User: What surface does the binder cover on this target, an ArsR family transcriptional regulator from Halobacteria?

Target sequence: MPTEIKRDGPENDDAYSDDAPLTHVFGESGKVKILSALLSERDHDLTISDIHKISGVARSTVYENIGELQEMGLVVKTRERGGSQMYQINTDNEIVDHISKVEELAFERLLELER

Starting minibinder: SEEIRELIEEIIEELEEIAEELEDEEVREEFRRRIGHLGVRELYEILQEEVDEEPGNEELKRAVRRFWYALALLRSSHSIGALIIALENVKEAV

Computed backbone of the complex, before any changes:
Amino acid sequence: MPTEIKRDGPENDDAYSDDAPLTHVFGESGKVKILSALLSERDHDLTISDIHKISGVARSTVYENIGELQEMGLVVKTRERGGSQMYQINTDNEIVDHISKVEELAFERLLELER
Amino acid sequence: SEEIRELIEEIIEELEEIAEELEDEEVREEFRRRIGHLGVRELYEILQEEVDEEPGNEELKRAVRRFWYALALLRSSHSIGALIIALENVKEAV
Repeated sequence: MPTEIKRDGPENDDAYSDDAPLTHVFGESGKVKILSALLSERDHDLTISDIHKISGVARSTVYENIGELQEMGLVVKTRERGGSQMYQINTDNEIVDHISKVEELAFERLLELER
Repeated sequence: SEEIRELIEEIIEELEEIAEELEDEEVREEFRRRIGHLGVRELYEILQEEVDEEPGNEELKRAVRRFWYALALLRSSHSIGALIIALENVKEAV
């Protein structure tokens, strides 16, 4: 087991994806927030419930968007645990590599704007 | 609170020492383990409790959220410098 950091982020109203760097570049769509959540946990697969909690996006919106992210090859299904399908960001996809770089640069810019 | 600011300052000093060892290299797994042993996860939990106790303090809430993002980005080879800056912003907001 890798040394996992517990991922108990803020409550739904203040979910991590609400101020995620990608939203400052692309807007606050559910798809962008879902991607941000999966990128923040890139070493782990997540259930829909995990994605909901981290992204702040309603479960119904996660269900509506996850399929398109899979079709673009950005997200993969990994396994089922206890009847729940798990999902993970696809780090083998060059699109994900470039999105990750955008996220990193946007984050650095956000820090500069604070001071 | 002053106690939290002092803890943040101690962690920043340790991170700066690690950053000098890295120089211009990306963060490696060994350094991530060292950063974890500084108690950054425990610090995050303390700070989240402070946010919960001050629900109207949007500056603190934002700074703590960005500290979390800095921790998450370390796993994608992001430099330790962003983590240091995020903690400095938390220190100013506390």

Expert: It covers an acidic loop around the target's Tyr16 and Asp19, and a helix where Phe107 and Leu111 sit among glutamates. The binder's fourth and fifth helices make most of the contacts. Every structure and binding effect here is computed, not measured.

User: The first mutant has L38I and Y44F. Binder Leu38 has no steady contact, and Tyr44 grazes target Asp8 and Gly9. Does the pair favour or disfavour binding?

Expert: Neither, by prediction, so the starting design remains the incumbent. Ile38 stays away from the target, Phe44 brushes target Tyr16, and binder Gln48 gains a hydrogen bond to that tyrosine. These conservative swaps are probably too peripheral to matter.

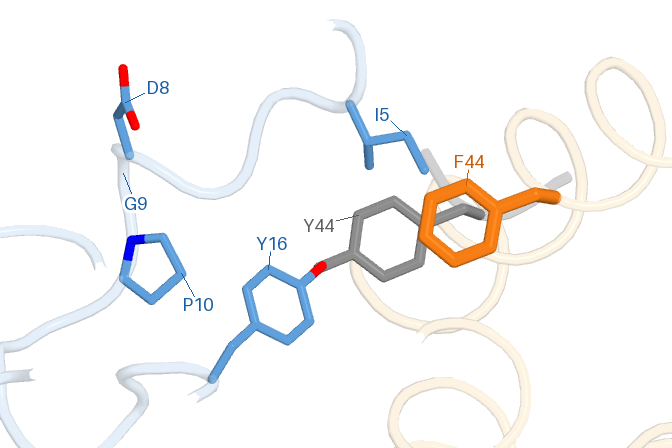
Y44F near target Asp8, Gly9 and Tyr16, with the old side chain gray, the new one orange and target residues blue. Here and below, any dashes link polar atoms that lie close in one sampled model; the text goes by what most predictions agree on, which may be fewer bonds.

User: Binder Ala72 rests on target Ser40. Is the A72K mutant a poorer binder than the incumbent?

Expert: No, it is predicted to be equivalent, and the incumbent stays. Lys72 forms a salt bridge with target Glu41, while binder Arg65 stops packing on target Tyr16. The gain and loss may cancel.

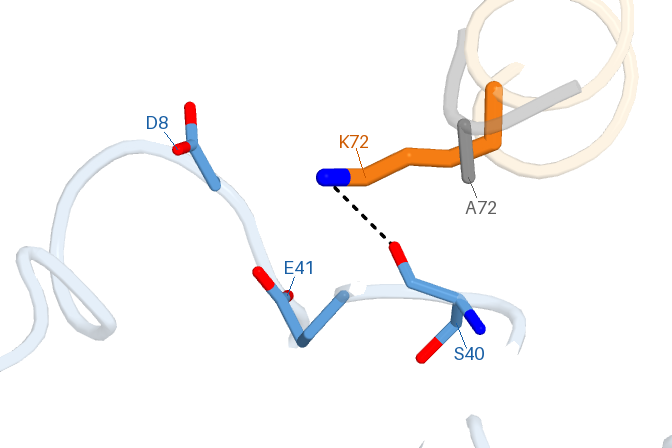
A72K with target Ser40 and Glu41.

User: Binder Ala70 sits against target Phe107, and Ser76, in a loop, has no lasting partner. Do A70Q and S76K leave binding intact?

Expert: No, they impair predicted binding and are dropped. The mutant has no reliable placement on the target. Glutamine may crowd Phe107, but the lysine could also be responsible.

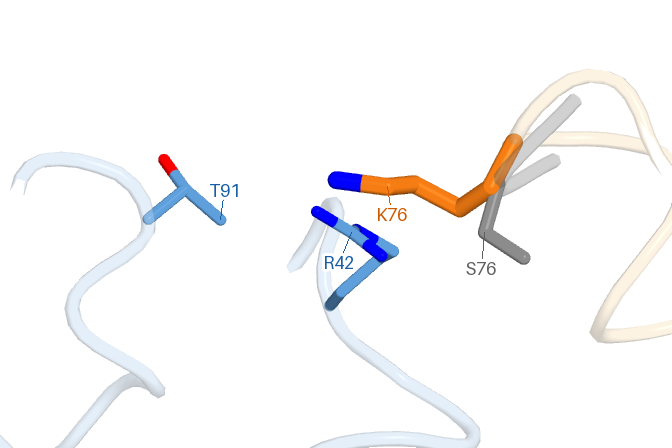
S76K laid onto the earlier design's pose, with target Arg42 and Thr91.

User: Would you expect R41N with A70Y to destabilise the complex? Binder Arg41 only skims target Ile5, and Ala70 lies on target Phe107.

Expert: Yes, the complex is likely destabilised, so neither is kept. The binding geometry is uncertain. Since Arg41 contributes so little contact, the bulky tyrosine is the likelier cause.

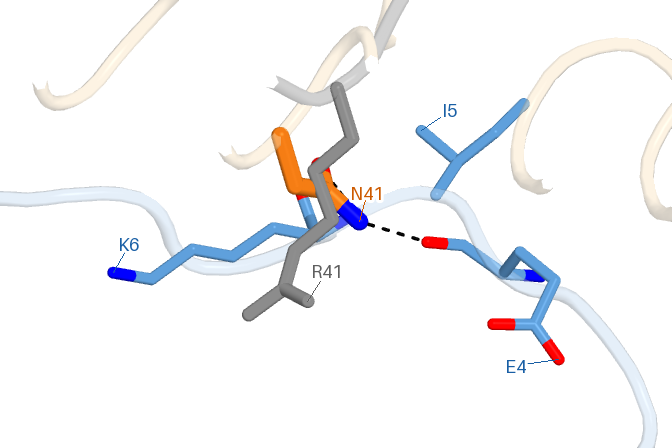
R41N with target Glu4, Ile5 and Lys6.

User: A70L with S76K replaces the same alanine on target Phe107 and the unpartnered serine. Which binds more strongly, mutant or incumbent?

Expert: The incumbent, in the prediction. Again no dependable pose emerges. Leucine suits an aromatic neighbour chemically, so size may be the trouble at 70, though Lys76 remains a suspect.

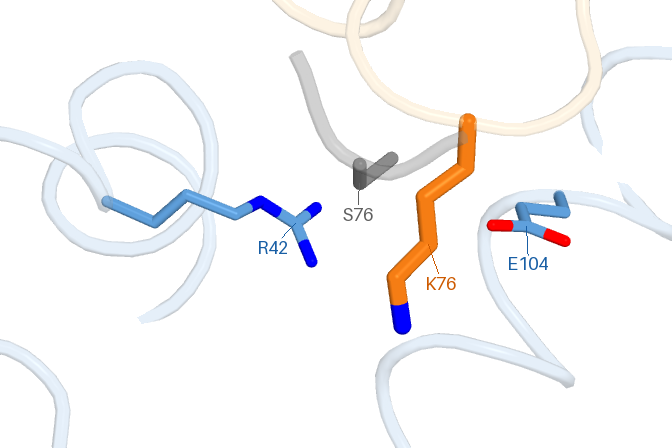
S76K with target Arg42 and Glu104.

User: Binder Trp68 packs against target Ile5 and Tyr16. Does W68E favour or disfavour binding?

Expert: It strongly favours predicted binding, and this mutant becomes the incumbent. Glu68 keeps only the Tyr16 contact, and the binder shifts. Its Tyr69 now packs on target Asp19 and its Ser77 hydrogen-bonds to target Glu104, while its Arg65 comes off the Tyr16 ring. Glu68 forms no salt bridge, so removing the large indole may simply let the helix settle better.

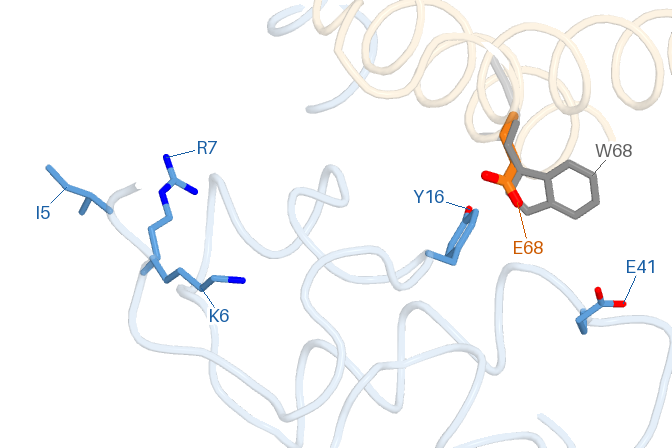
W68E with target Ile5, Tyr16 and Glu41.

User: Binder Ala82 touches target Phe107, and Glu88 has no steady contact. Is the A82K, E88D mutant a poorer binder?

Expert: Yes, far poorer by prediction, and it is discarded. No trustworthy pose is found. A charge beside the hydrophobic Phe107 could be costly, and aspartate may also weaken the binder's helix.

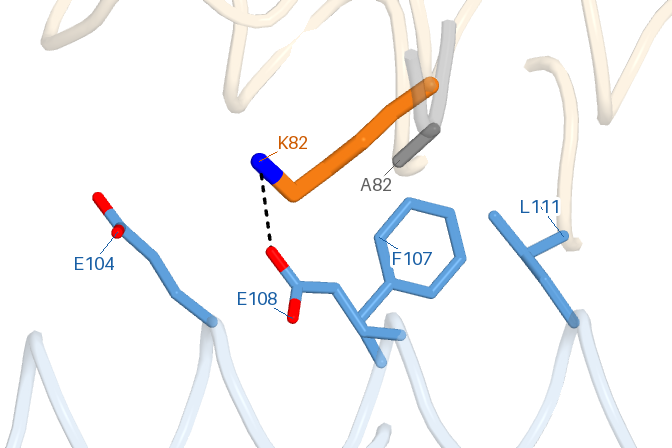
A82K with target Glu104, Phe107, Glu108 and Leu111.

User: Binder Arg65 now hydrogen-bonds to the backbone of target Asp14 and Ala15, and Ala82 still meets Phe107. Do R65M and A82F leave binding intact?

Expert: No, modelled binding suffers, and the incumbent holds. Phe82 spreads over target Glu104, Phe107, Glu108 and Leu111, but Met65 only brushes Asp18 and Asp19, and binder Ser77 loses its hydrogen bond. Methionine's side chain cannot donate hydrogen bonds to the loop, which may explain part of the decline.

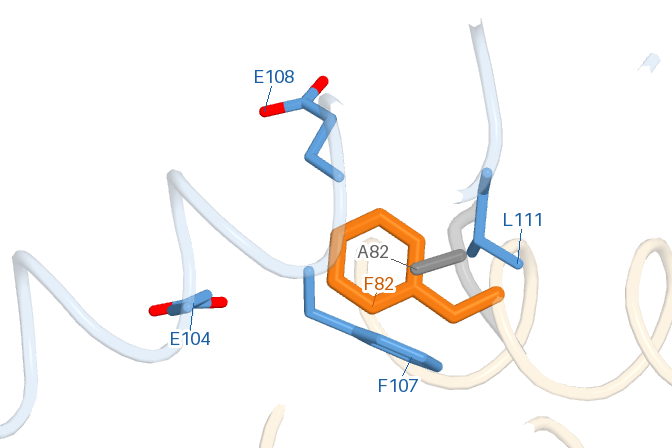
A82F with target Glu104, Phe107, Glu108 and Leu111.

User: Would you expect R65K and A82L, replacing that same loop-binding arginine and the alanine on target Phe107, to destabilise the complex?

Expert: No, it is likely stabilised, and both join the incumbent. Lys65 keeps the backbone bonds and packs on target Tyr16, while Leu82 reaches Phe107, Glu108 and Leu111. Binder His78 gains a hydrogen bond to target Glu108 as Ser77 loses its own. Keeping a donor while filling a hydrophobic patch plausibly helps, though the credit cannot be divided.

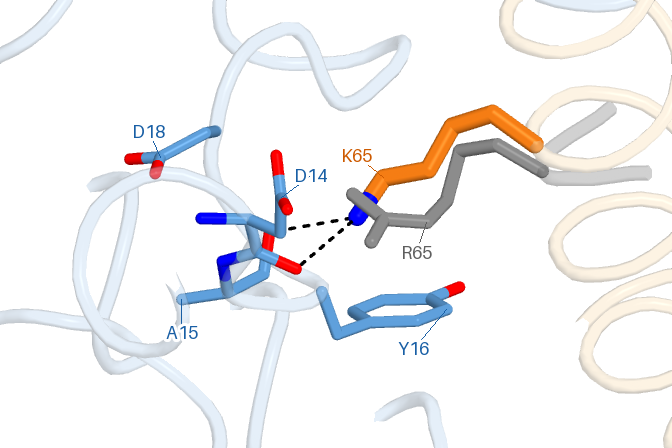
R65K with target Asp14, Ala15, Tyr16 and Asp18.

User: Binder Glu68 leans on target Tyr16, and Ala70 on Phe107. How does E68A with A70L rank against the incumbent?

Expert: The incumbent is predicted to bind much more strongly and stays. Ala68 makes a backbone hydrogen bond to target Tyr16, and Leu70 still touches Phe107, but the binder moves. Its Lys65 stops packing on Tyr16 and its Tyr69 lets go of Asp19. Leucine may wedge the helix away, or alanine may be too small at 68.

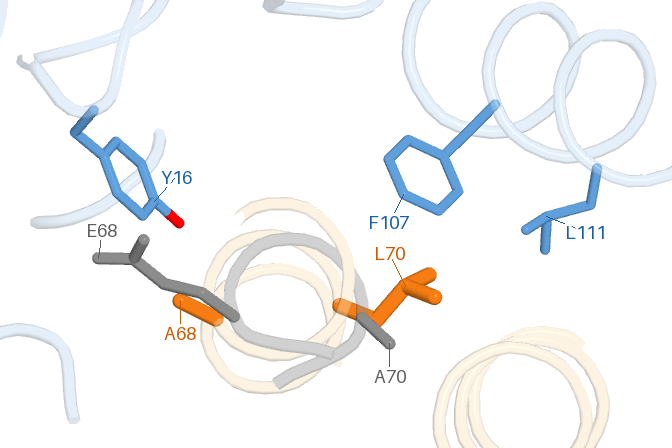
E68A and A70L with target Tyr16, Phe107 and Leu111.

User: Binder Arg75 lies against target Arg42, a like charge, and Ile85 packs on Leu111. Do R75A and I85M favour or disfavour binding?

Expert: They disfavour it in the model and are not kept. Ala75 just reaches target Asp43, and Met85 stays on Leu111. Binder Arg66 and Ser76 gain contacts, but His78 loses target Glu104 and Glu108. That loss may outweigh any relief from repulsion.

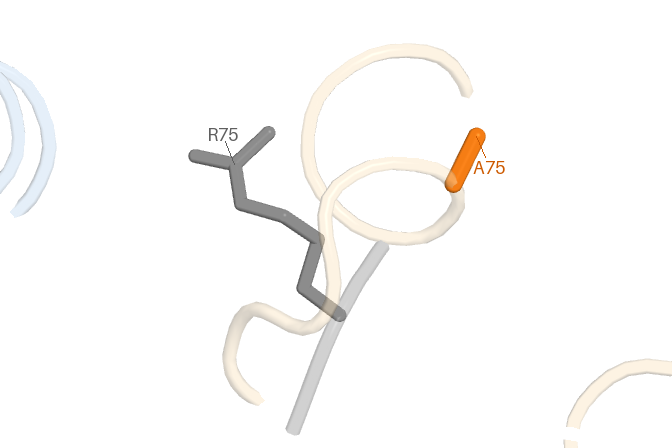
R75A, with the old binder laid onto the new pose and no target residue close enough to draw.

User: Binder Tyr69 hydrogen-bonds to the target backbone at Tyr16, Asp18, Asp19 and Ala20, and also packs on Pro21 and Phe107, which Ala70 touches too. Is Y69A with A70Y a poorer binder?

Expert: Yes, much poorer by prediction, so it is dropped. The mutant cannot be placed with confidence. Moving the ring one position probably removes a link between the target's loop and helix while crowding Phe107.

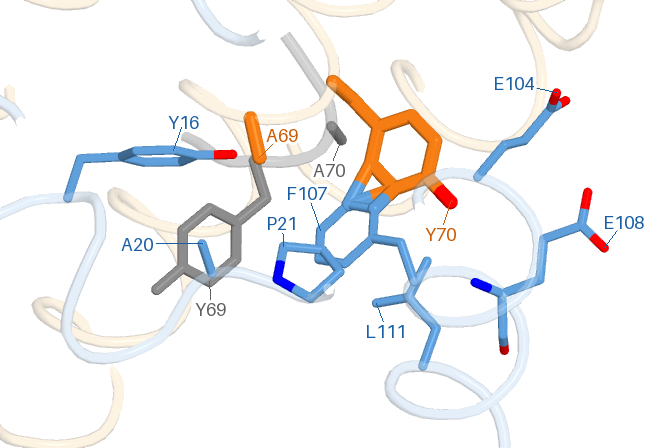
Y69A and A70Y with target Tyr16, Pro21 and Phe107.

User: Binder Ser76 grazes target Glu104, and Leu82 covers Phe107, Glu108 and Leu111. Do S76R and L82Y leave binding intact?

Expert: No, predicted binding is badly impaired, and the incumbent stands. Arg76 pairs with target Glu103 but also presses against the positive Arg42, and Tyr82 retains only Phe107. The binder shifts, its Tyr69 trading bonds to the target's Tyr16 and Asp18 backbone for one to Glu103. Repulsion or the rigid ring could be responsible.

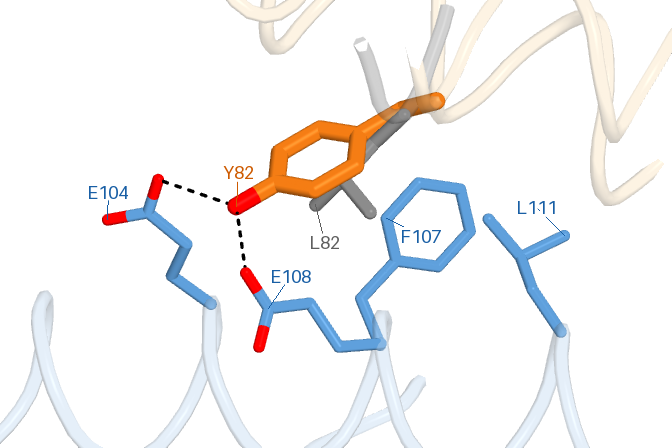
L82Y with target Glu104, Phe107, Glu108 and Leu111.

User: Would you expect A70S with L82F to destabilise the complex? Both original residues touch target Phe107, and Leu82 also reaches Glu108 and Leu111.

Expert: Yes, it is likely destabilised, and both are left behind. Ser70 stays on target Phe107. Phe82 touches Glu104 and Phe107 but misses Glu108 and Leu111, and binder His78 loses both its glutamates. A ring may fit less well than leucine, although the polar serine could contribute.

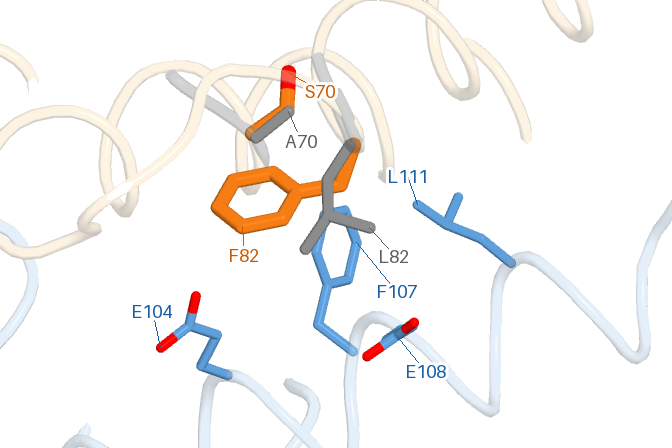
A70S and L82F with target Glu104, Phe107, Glu108 and Leu111.

User: Binder Lys65 bonds to the backbone of target Asp14 and Ala15 and packs on Tyr16. Which binds more strongly, K65P or the incumbent?

Expert: The incumbent, by a wide predicted margin. Pro65 makes no steady contact, and the pose changes. Binder Lys61 loses its salt bridge to target Asp14, and Tyr69 loses bonds to the loop. Proline donates no hydrogen bonds and probably distorts the helix too.

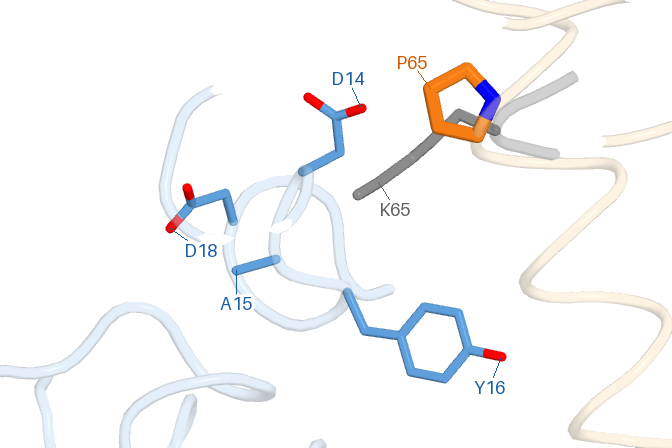
K65P with target Asp14, Ala15, Tyr16 and Asp18.

User: Binder Arg66 forms salt bridges with target Asp19 and Glu114 and packs on Phe107, while Arg75 adjoins target Arg42. Do R66K and R75M favour or disfavour binding?

Expert: They are predicted to disfavour it, so the incumbent remains. Lys66 holds target Glu114, Phe107 and Leu111 but loses Asp19, and Met75 packs on Arg42 without repulsion. Arginine's broad charged head may be better at spanning both acids, though the change at 75 could also cost something.

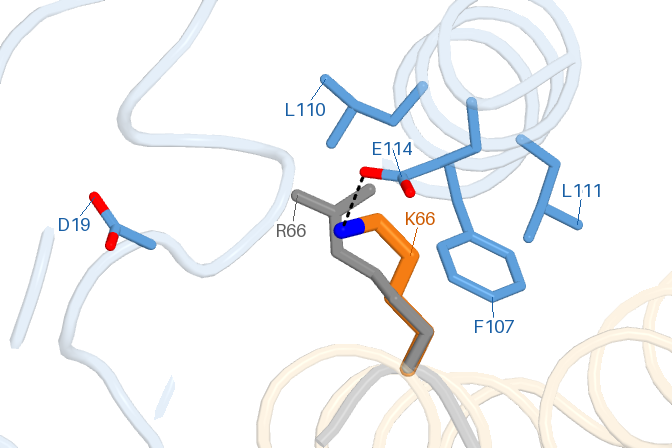
R66K with target Asp19, Phe107, Leu111 and Glu114.

User: Binder Tyr69 grips the target's loop backbone and Phe107, and Leu73 packs on Glu103 and Phe107. Is Y69Q with L73I a poorer binder?

Expert: No, it is a better predicted binder and becomes the incumbent. Gln69 packs on target Tyr16, Pro21 and Phe107 and bonds to the Asp19 backbone, while Ile73 adds Glu104. Binder Lys65 swaps packing on Tyr16 for a bond to its backbone, Arg66 gains Leu111, and Lys61 loses Asp14. Glutamine seems to preserve the link between loop and helix, but either mutation could supply the gain.

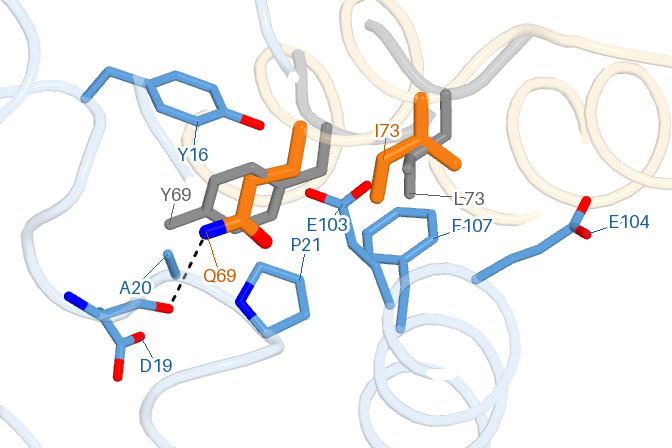
Y69Q and L73I with target Tyr16, Asp19, Pro21, Glu104 and Phe107.

User: Binder Ile85 packs on target Leu111, and Asn89 skims Leu111 and Arg115. Do I85K and N89L leave binding intact?

Expert: Yes, predicted binding is essentially untouched, and the incumbent stays. Lys85 only brushes target Glu108 and Leu111, while Leu89 packs on Glu114. Packing lost at one position may be recovered at the other.

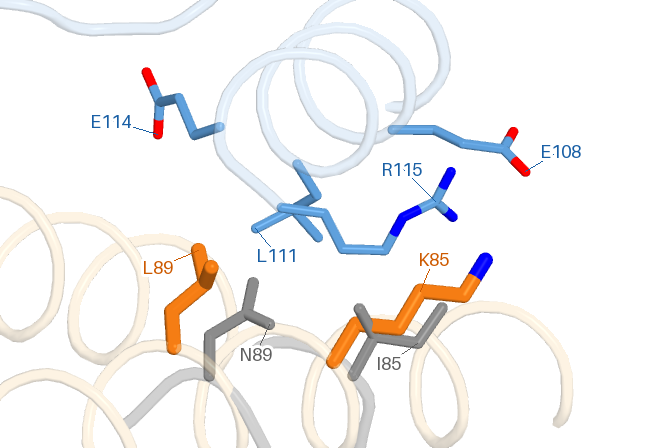
I85K and N89L with target Glu108, Leu111, Glu114 and Arg115.

User: Which design is best overall?

Expert: The one carrying W68E, R65K, A82L, Y69Q and L73I, which is predicted to bind far better than the start and has a confidently modelled interface.

Final sequence: SEEIRELIEEIIEELEEIAEELEDEEVREEFRRRIGHLGVRELYEILQEEVDEEPGNEELKRAVKRFEQALAILRSSHSIGLLIIALENVKEAV

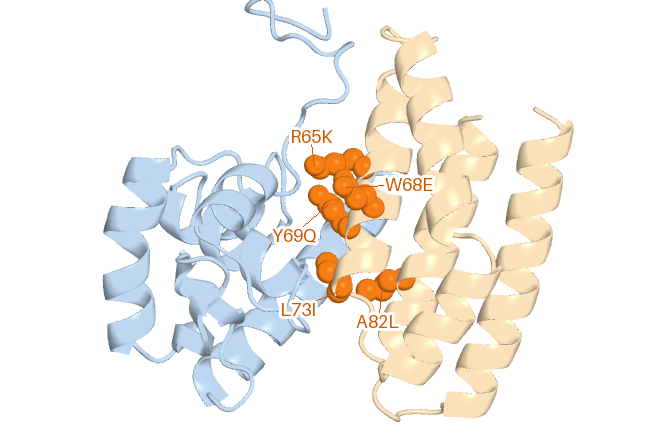
The final complex, with the target pale blue, the binder pale orange and side chains that differ from the start as orange spheres.

User: What does this target want from a binder?

Expert: The predictions favour hydrophobic cover for the target's Phe107 and Leu111, from alanine at binder position 70, isoleucine at 73 and leucine at 82, with Ile85 at a more tolerant edge. For the target's acidic loop, they favour hydrogen-bond donors that reach its backbone, here the binder's Lys65 and Gln69. Binder Arg66 spans target Asp19 and Glu114, and His78 engages Glu104 and Glu108. Beside target Tyr16, glutamate at 68 does much better than tryptophan, the clearest gain from a lone mutation.

They argue against proline at 65. More tentatively, because these changes come in pairs, avoid methionine at 65, alanine at 69, anything larger than alanine at 70, aromatic rings or lysine at 82, and a positive charge at 76 near the target's Arg42.